# Two Helices on a Charged Strand Surface

How do you grip a protein surface that offers a little of everything? The target is the putative DNA-binding protein with a PD1-like DNA-binding motif from Desulfomonile tiedjei, and the chain shown may be one domain of it. Every structure and every binding effect described here is a computed prediction; nothing has been measured.

Target: MSEPFFARLPKDADLLDSITGAFKERSISKASFTVIGAVEGAVLAYYDHQERTYKSKEFSGLMEITSCSGNVSFKDGQIFVHAHIILAGHDFQCYGGHLMQGAKIFAAELHGVPIPGETPERRFDDPTGLFLWAEK

Starting binder: SYFGGLKFSPANEESLARIIEMYVNEMAGLVRRLDRIEKELEASGFSEEGVADAKKEVEETYDQMEESVRVFKRRMSVLMDRVRRENAEAQ

Structure prediction before any mutation:
């Protein structure tokens, strides 16, 4: 039975990988979380419903993590982090999307909340083309 | 394993392979889109509207290819920063 936790994620590491690592090193497979901080650059994605695929965009420069939240579950039997993020640039313009590898941490503070019970497994969902939890 | 004189951990090797695979898959999809655009142009009988549509779609496809390169470079840069740091710490 795991307790909620705070973790400072390492500077210069990848944000998505570091969130994933924090849950893996604690053996937590079912959780919610939030992150605030700042990154240098990022890759964000948007799911294109017509093509049924993610479209990615590269962002450069220092940006504030104004919001980052997500969940932890299983995909292919492995701990899997699904996160969405909103980043603010130097002109306070915001960019949001699905968090991908490519964001280098300047400072990041994670608040992780384990959830008891069986960890859901992501499966391919034909209607959406996404890997989603089963609704049962 | 070593690549370019740098030691890659098994985790870093996996990340490298994933970055390359995602880039290759994205580019392959964009090349297939160019093929579809050509076929649609031919189906239009090379009409004035068909030519205009094909031009716009090709330009959009090339813009997406340029974005895919920027994404690949960023992912690689973050990985390589980590790999270089780990190699320096091992000394």
């Amino acid at each position: 039975m795991s307790e909620p936790f705070f973790a400072r994620l390492p500077k210069d590491a990848d944000l998505l990988d570091s969130i994933t690592g924090a849950f893996k090193e604690r053996s937590i497979s079912k959780a919610s979380f939030t992150v605030i901080g700042a990154v240098e650059g990022a890759v964000l994605a948007y799911y294109d419903h017509q093509e049924r695929t993610y479209k990615s965009k590269e962002f450069s420069g220092l940006m504030e993590i104004t919001s980052c939240s997500g969940n932890v579950s299983f995909k292919d039997g492995q701990i899997f982090v699904h996160a969405h993020i909103i980043l603010a640039g130097h002109d306070f313009q915001c960019y949001g999307g699905h968090l991908m590898q490519g964001a280098k941490i300047f400072a990041a503070e994670l608040h992780g909340v384990p959830i008891p019970g069986e960890t859901p497994e992501r499966r391919f969902d034909d209607p959406t083309g996404l890997f989603l939890w089963a609704e049962k | 394993s070593y690549f370019g004189g740098l030691k890659f951990s098994p985790a870093n090797e996996e990340s490298l392979a994933r970055i390359i695979e995602m880039y290759v898959n994205e580019m392959a999809g964009l090349v297939r889109r160019l093929d579809r655009i050509e076929k649609e142009l031919e189906a239009s009988g090379f009409s004035e509207e068909g030519v205009a549509d094909a031009k716009k779609e090709v330009e959009e496809t090339y813009d997406q290819m340029e974005e895919s390169v920027r994404v690949f470079k960023r992912r690689m840069s973050v990985l390589m920063d980590r790999v270089r740091r780990e190699n320096a710490e091992a000394q």

Look at the target's site. Its strands carry acids (E40, E58) and lysines (K55, K57, K75) close to small residues (G41, A42) and nonpolar ones (V43, F80). Loops add E51, M100, Q101 and G102. Water already satisfies the charged and polar groups, so a binder that covers them must offer something in return. Where should it bring charge, where a hydrogen bond, and where plain nonpolar surface?

The binder, a 91-residue minibinder, approaches with two helices. In the starting model, helix 1 places R33 beside target E51, and helix 2 runs E67, R70, V71, R74, R75 and V78 along the strands and the loop near G102. Each mutant below is compared with the parent sequence, the best design up to that point.

## V71N

What happens when a nonpolar side chain in the middle of helix 2 becomes a polar one? In the parent sequence, V71 lies against target V43, S56, K57 and E58. The mutation swaps it for asparagine, similar in size but able to hydrogen-bond.

Predicted affinity rises, and N71 joins the parent sequence. N71 still touches V43, S56 and K57, and its side chain now hydrogen-bonds to S56 and to the backbone of S56 and E58. The likely reason is that valine leaves polar groups unanswered here, while asparagine answers them. Elsewhere, binder E14 gains a salt bridge with target K24, while R74 loses one with E58.

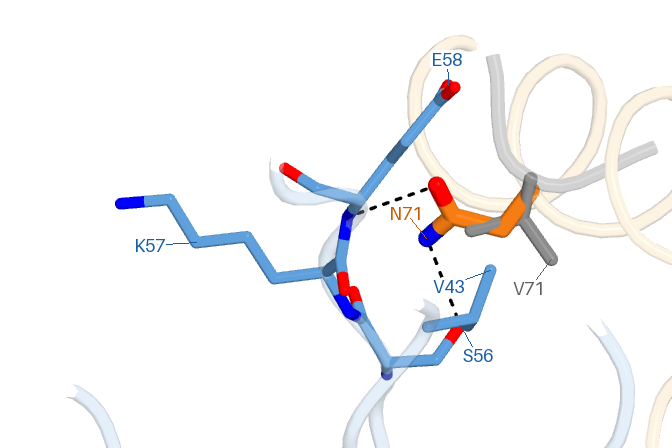
V71N, with target residues V43, S56, K57 and E58; the old side chain is gray, the new one orange and the target blue. Throughout, dashed lines are the polar contacts of just the one model drawn; only those that persist from model to model count as bonds in the text.

## R33K

If a positive charge is what matters beside target E51, will lysine do as well as arginine? R33, on helix 1, rests against E51 and forms a salt bridge with it. R33K keeps the charge and changes the group that carries it.

The mutant ranks worse in the predictions, so R33 stays. K33 still touches E51, but the salt bridge is gone and the lysine sits near target K55, a like charge. Arginine's broader charged group probably suits this acid better.

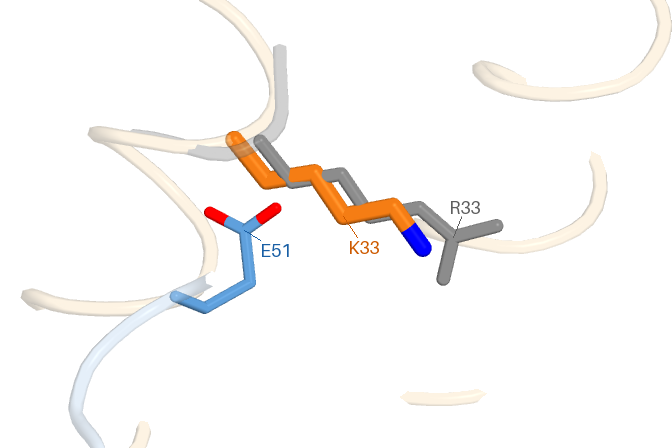
R33K beside target residue E51.

## M22D

Can an acid replace a nonpolar side chain facing an aromatic ring? M22, on helix 1, nestles against target Y54 and M100. M22D puts a negative charge there.

The mutation is predicted to be strongly deleterious, and M22 remains. The model no longer settles on a credible docked arrangement, so there are no new contacts to read. Aspartate is small and charged, a plausible mismatch for a largely nonpolar patch.

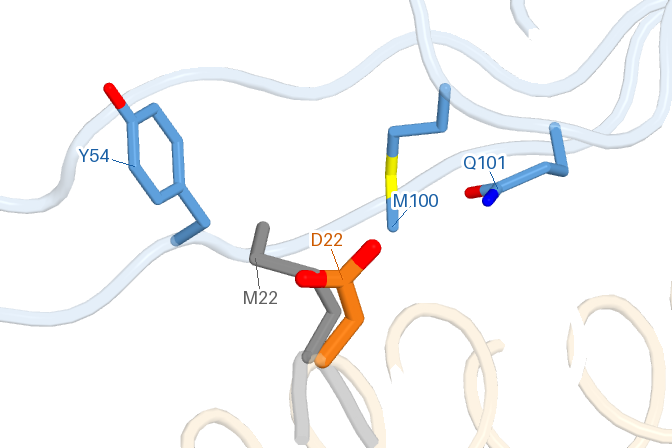
M22D laid onto the earlier design's pose, with target residues Y54, M100 and Q101.

## R74L

What does an arginine do in the middle of helix 2 that a leucine cannot? R74 hydrogen-bonds to the backbone of target E40 and G102, and lies against G41, V43 and E58. R74L keeps some bulk but removes the charge and the hydrogen bonds.

Predicted affinity falls steeply, and the parent sequence keeps R74. The mutant yields no pose the model trusts. Leucine would leave those backbone groups without a partner, which may be why it fares so badly.

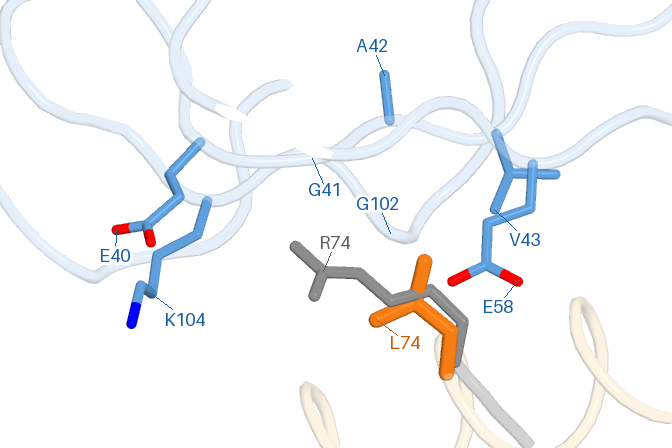
R74L, with target residues E40, G41, A42, V43, E58, G102 and K104.

## R32A

How much can rest on one hydrogen bond? R32, on helix 1, makes a side-chain hydrogen bond to the backbone of target E51. R32A cuts the side chain back to a stub.

A great deal, it seems: the mutant ranks far worse by prediction, and R32 is retained. Its docking cannot be placed with confidence. Alanine can neither reach as far nor hydrogen-bond through its side chain, so losing that link is the simplest explanation.

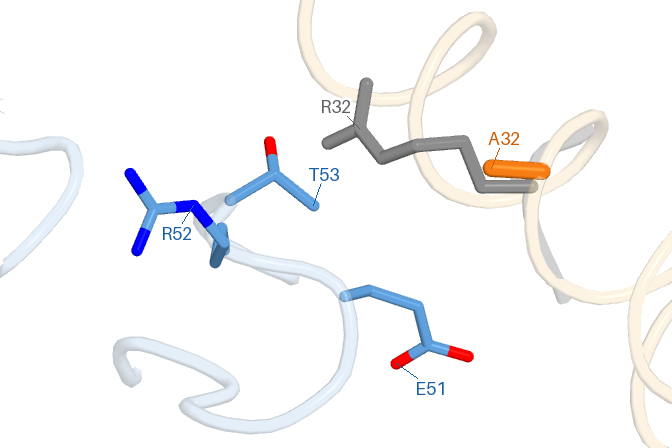
R32A laid onto the earlier design's pose, with target residues E51, R52 and T53.

## M22Q

Was charge the only trouble with aspartate at position 22? M22Q tests this, since glutamine is close to methionine in length and carries no charge. The methionine it replaces touches target Y54 and M100.

The mutation is again expected to hurt badly, and M22 stays. No reliable pose emerges here either. With a charged and an uncharged polar residue both failing, the shared fault is probably polarity itself: this patch seems to want a nonpolar partner.

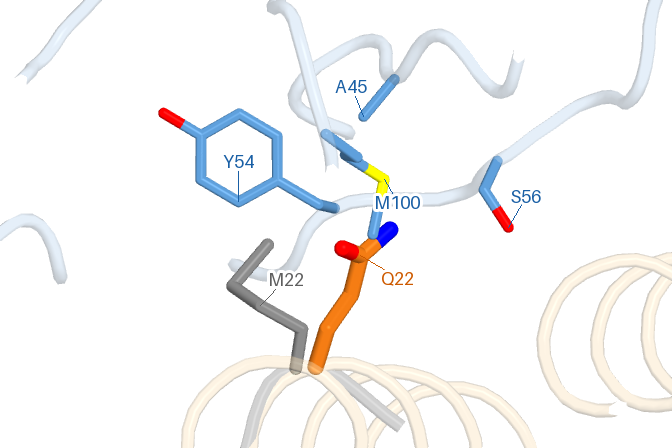
M22Q laid onto the earlier design's pose, with target residues A45, Y54, S56 and M100.

## V78F

Is there room for something larger further along helix 2? V78 touches target D14 and G102. V78F replaces a small nonpolar side chain with a large aromatic one.

The mutation is predicted to be beneficial, and F78 enters the parent sequence beside N71. F78 lies against G102 and K104, giving up D14. Its larger nonpolar surface can probably cover more of the target. There are shifts elsewhere too: R74 regains its salt bridge with target E58, while N71 loses its hydrogen bond to the E58 backbone.

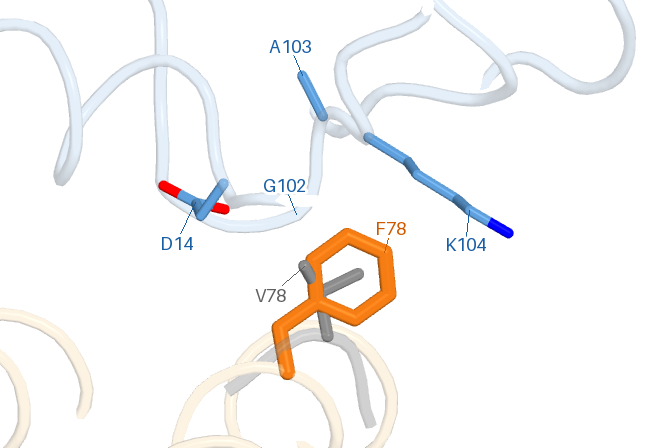
V78F, with target residues D14, G102, A103 and K104.

## S15T

Could one extra methyl group matter? S15, near the start of helix 1, hydrogen-bonds to target D17. S15T keeps the hydroxyl and adds that methyl.

Surprisingly, the mutant is predicted to bind far worse, so S15 stays. T15 keeps the hydrogen bond to D17 and even touches target Q101, while binder R18 loses its own contact with Q101. That trade hardly accounts for so large a drop, and the contacts leave it mostly unexplained.

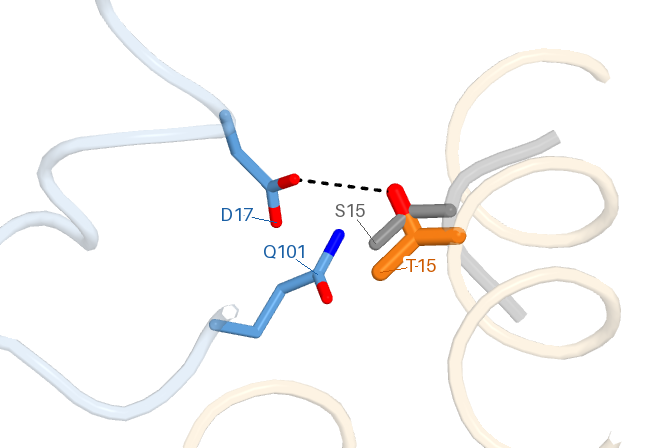
S15T, with target residues D17 and Q101.

## E67M

Does the acid at the upper end of helix 2's contact surface need to be an acid? E67 rests against target K57 and hydrogen-bonds to the backbone of E58. E67M offers a nonpolar chain of similar length.

Predicted affinity drops sharply, and E67 is kept. The model finds no dependable pose for the mutant. Methionine's side chain can supply neither the negative charge near K57 nor a comparable hydrogen bond, a likely source of the loss.

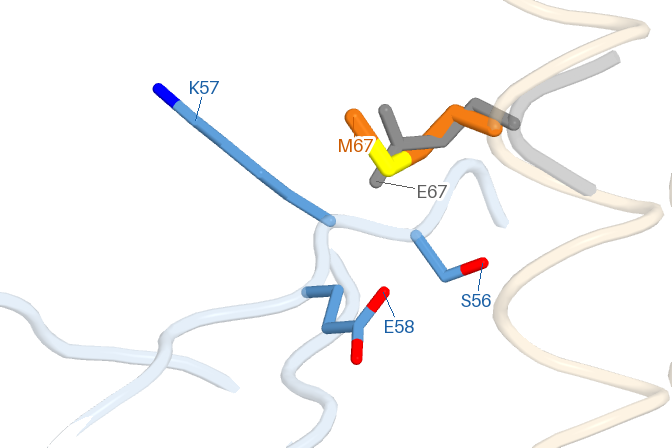
E67M, with target residues S56, K57 and E58.

## N12Q

What about a residue that has no lasting contact with the target at all? N12, in helix 1, is one. N12Q lengthens its side chain by one carbon unit and keeps the same chemical group.

You might expect silence, yet the mutation is predicted to be highly deleterious, and N12 remains. Q12 finds no steady partner on the target either. Binder E14 loses its contact with target Q78, and N71 regains a hydrogen bond to the E58 backbone. Nothing in these contacts explains the size of the effect.

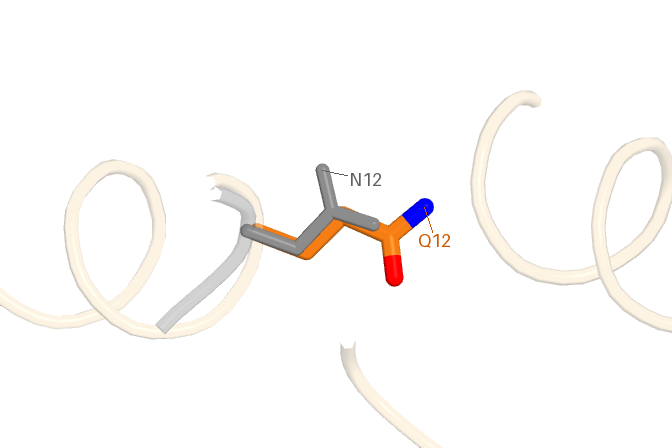
N12Q, with no target residue close enough to be drawn.

## R33E

Lysine has already been tried at position 33, so what if the charge is reversed? In the current parent sequence R33 only grazes target E51. R33E sets an acid there.

The mutant ranks much worse in the predictions, and arginine holds its place. No convincing pose is found. An acid facing an acid should repel, which fits the outcome, and losing arginine's favorable charge would add to it.

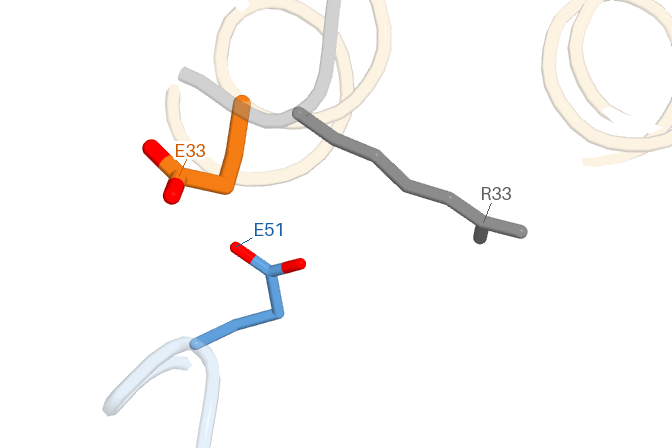
R33E laid onto the earlier design's pose, with target residue E51.

## R18N

Can a short polar residue stand in for a long charged one on helix 1? R18 reaches across target L16, F80 and Q101, and its side chain hydrogen-bonds to the backbone of V81. R18N shortens that reach.

The change is expected to hurt severely, so R18 stays. N18 manages only a hydrogen bond to Q101. Nearby, binder E21 loses its salt bridge with target K75. Asparagine is probably too short to replace everything arginine touches.

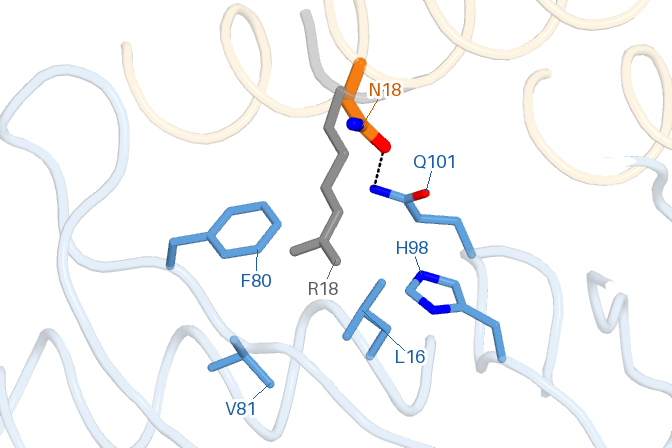
R18N, with target residues L16, F80, V81, H98 and Q101.

## E67K

If methionine fails at position 67, does a charged side chain of the opposite sign do any better? E67 still lies against target K57 and hydrogen-bonds to the E58 backbone. E67K turns the negative charge positive.

It does not: predicted affinity again falls by a wide margin, and E67 is retained. K67 holds no steady contact with the target. Lysine near K57 sets like against like, and, as with methionine, the acid's interactions are gone.

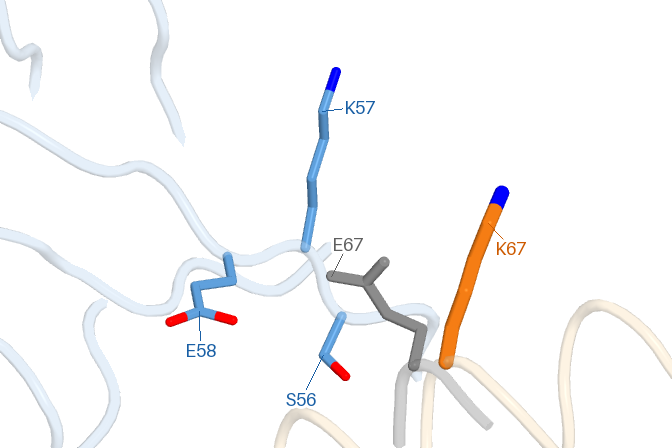
E67K, with target residues S56, K57 and E58.

## E26F

Would an aromatic ring be welcome near target Y54? E26, on helix 1, touches Y54, K55 and S56, and hydrogen-bonds to both the side chain and the backbone of S56. E26F exchanges all that for a large nonpolar surface.

The mutant is predicted to be far weaker, and E26 stays in the parent sequence. The model offers no pose worth trusting. Phenylalanine's side chain cannot form those hydrogen bonds or bring a negative charge near K55, which plausibly outweighs any gain in nonpolar contact.

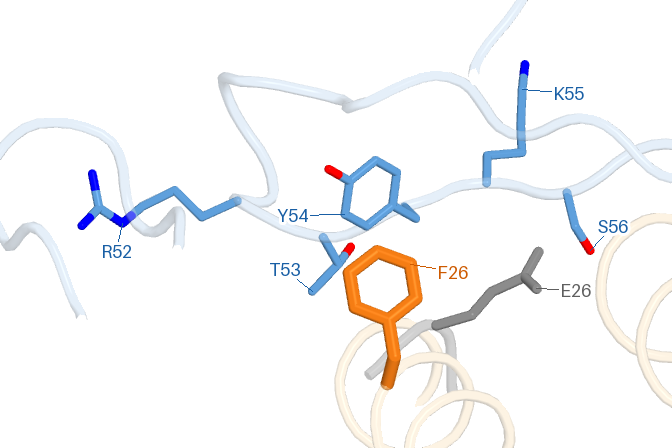
E26F laid onto the earlier design's pose, with target residues R52, T53, Y54, K55 and S56.

## R36S

Is every salt bridge worth having? R36, one helical turn beyond R32 and R33, forms one with target E51. R36S removes it.

The mutation is predicted to be roughly neutral, and the parent sequence is left as it was. S36 has no steady contact with the target, so the bridge disappears at little apparent cost. Perhaps its attraction merely repays the price of stripping water from both charges.

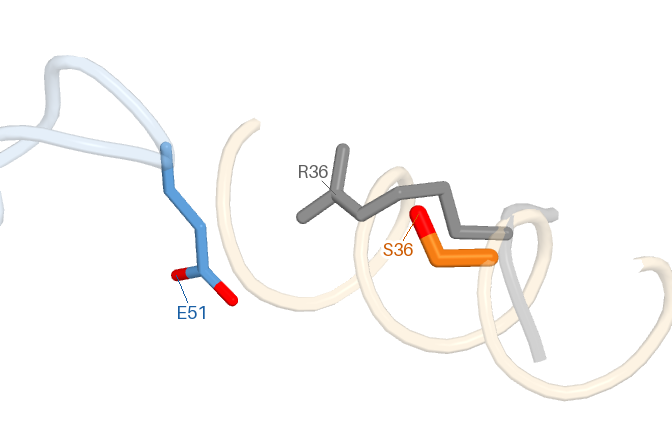
R36S, with target residue E51.

## R75Q

Must the arginine on helix 2 beside target Q101 be charged? R75 rests against V43, M100 and Q101. R75Q keeps a fairly long polar side chain but drops the charge.

The mutant ranks better by prediction, and Q75 is carried forward with N71 and F78. Q75 touches only Q101 and hydrogen-bonds to its backbone. Fewer neighbors, yet a better predicted result: a neutral side chain probably pays less to leave water and still satisfies a polar group.

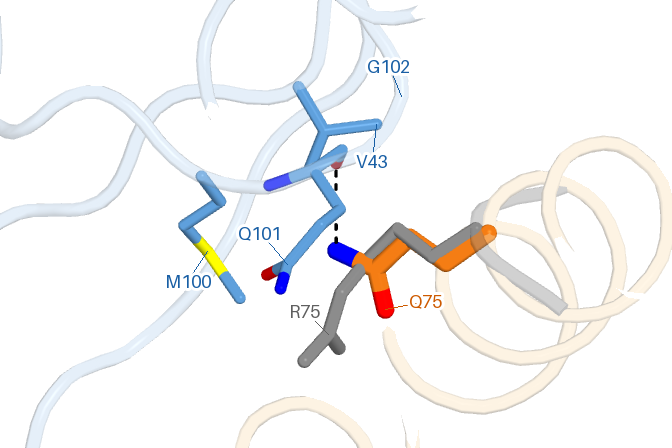
R75Q, with target residues V43, M100, Q101 and G102.

## G29M

Can an almost bare spot on helix 1 be filled to advantage? G29 scarcely meets target E51 and T53. G29M adds a long, flexible nonpolar side chain.

The mutation is predicted to be strongly deleterious, and G29 remains. M29 does contact E51 and T53, so local contact increases. Meanwhile E21 loses its salt bridge with target K75, E14 its contact with Q78, and R82 its contact with D17. The added bulk may disturb a close fit, though the contacts cannot prove it.

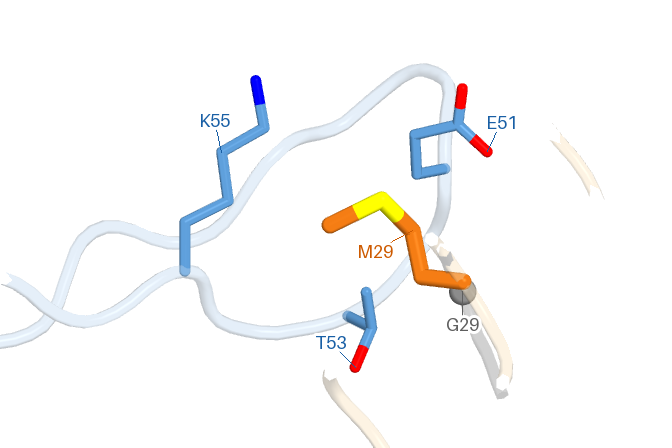
G29M, with target residues E51, T53 and K55.

## F78L

Does position 78 need an aromatic ring, or just a sizable nonpolar side chain? F78 lies against target G102 and K104. F78L keeps the nonpolar character and gives up the ring.

Predicted affinity barely moves, and F78 stays. L78 touches D14, G102 and K104, while binder R82 loses its salt bridge with target D17. Since leucine performs about as well, the ring itself is probably not essential.

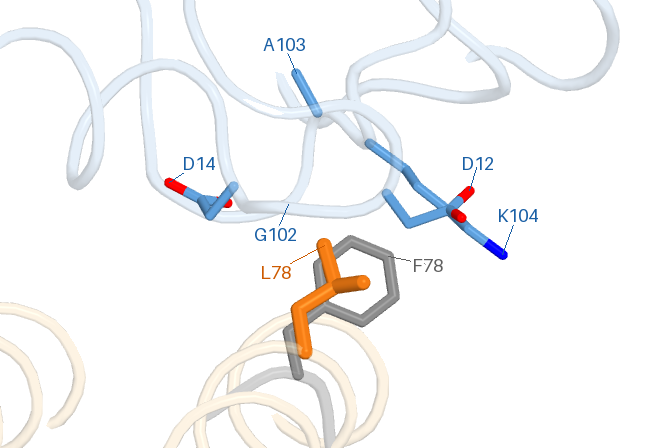
F78L, with target residues D12, D14, G102, A103 and K104.

## The design that remains

Which sequence are we left with? The best design carries V71N, V78F and R75Q, all on helix 2, and is predicted to bind far better than the starting binder.

Final binder: SYFGGLKFSPANEESLARIIEMYVNEMAGLVRRLDRIEKELEASGFSEEGVADAKKEVEETYDQMEESVRNFKRQMSFLMDRVRRENAEAQ

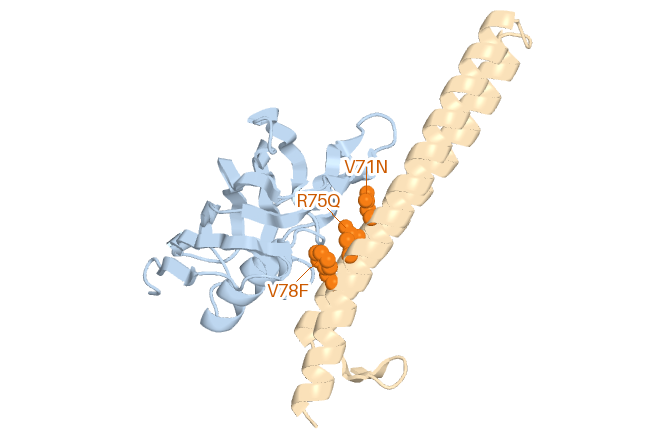
The whole final complex, with the target pale blue, the binder pale orange and the side chains that differ from the start shown as orange spheres.

## What this target wants from a binder

So what do the predictions favor? On helix 2, they favor side chains that answer the target's polar groups: asparagine at 71 near S56, neutral glutamine at 75 against Q101, and arginine at 74 for the backbone of E40 and G102. Position 67 favors an acid near K57, since neither a nonpolar nor a positive replacement holds up. Position 78 favors a large nonpolar side chain near G102 and K104, with phenylalanine and leucine about equal.

On helix 1, the predictions favor methionine at 22 against Y54 and M100, where both polar replacements fail. They favor glutamate at 26 near K55 and S56, and arginine at 18, 32 and 33. At 33, even lysine falls short. The arginine at 36 looks dispensable, at least when swapped for serine.

What should a designer avoid? Polar groups against the Y54 and M100 patch, like charges beside E51 or K57, and the loss of side chains that hydrogen-bond to the target's backbone. Be cautious, too, with S15, N12 and G29: the one change tried at each is predicted to cost a great deal, for reasons the contacts do not settle. More contact is not always better, and a salt bridge is not always worth its price.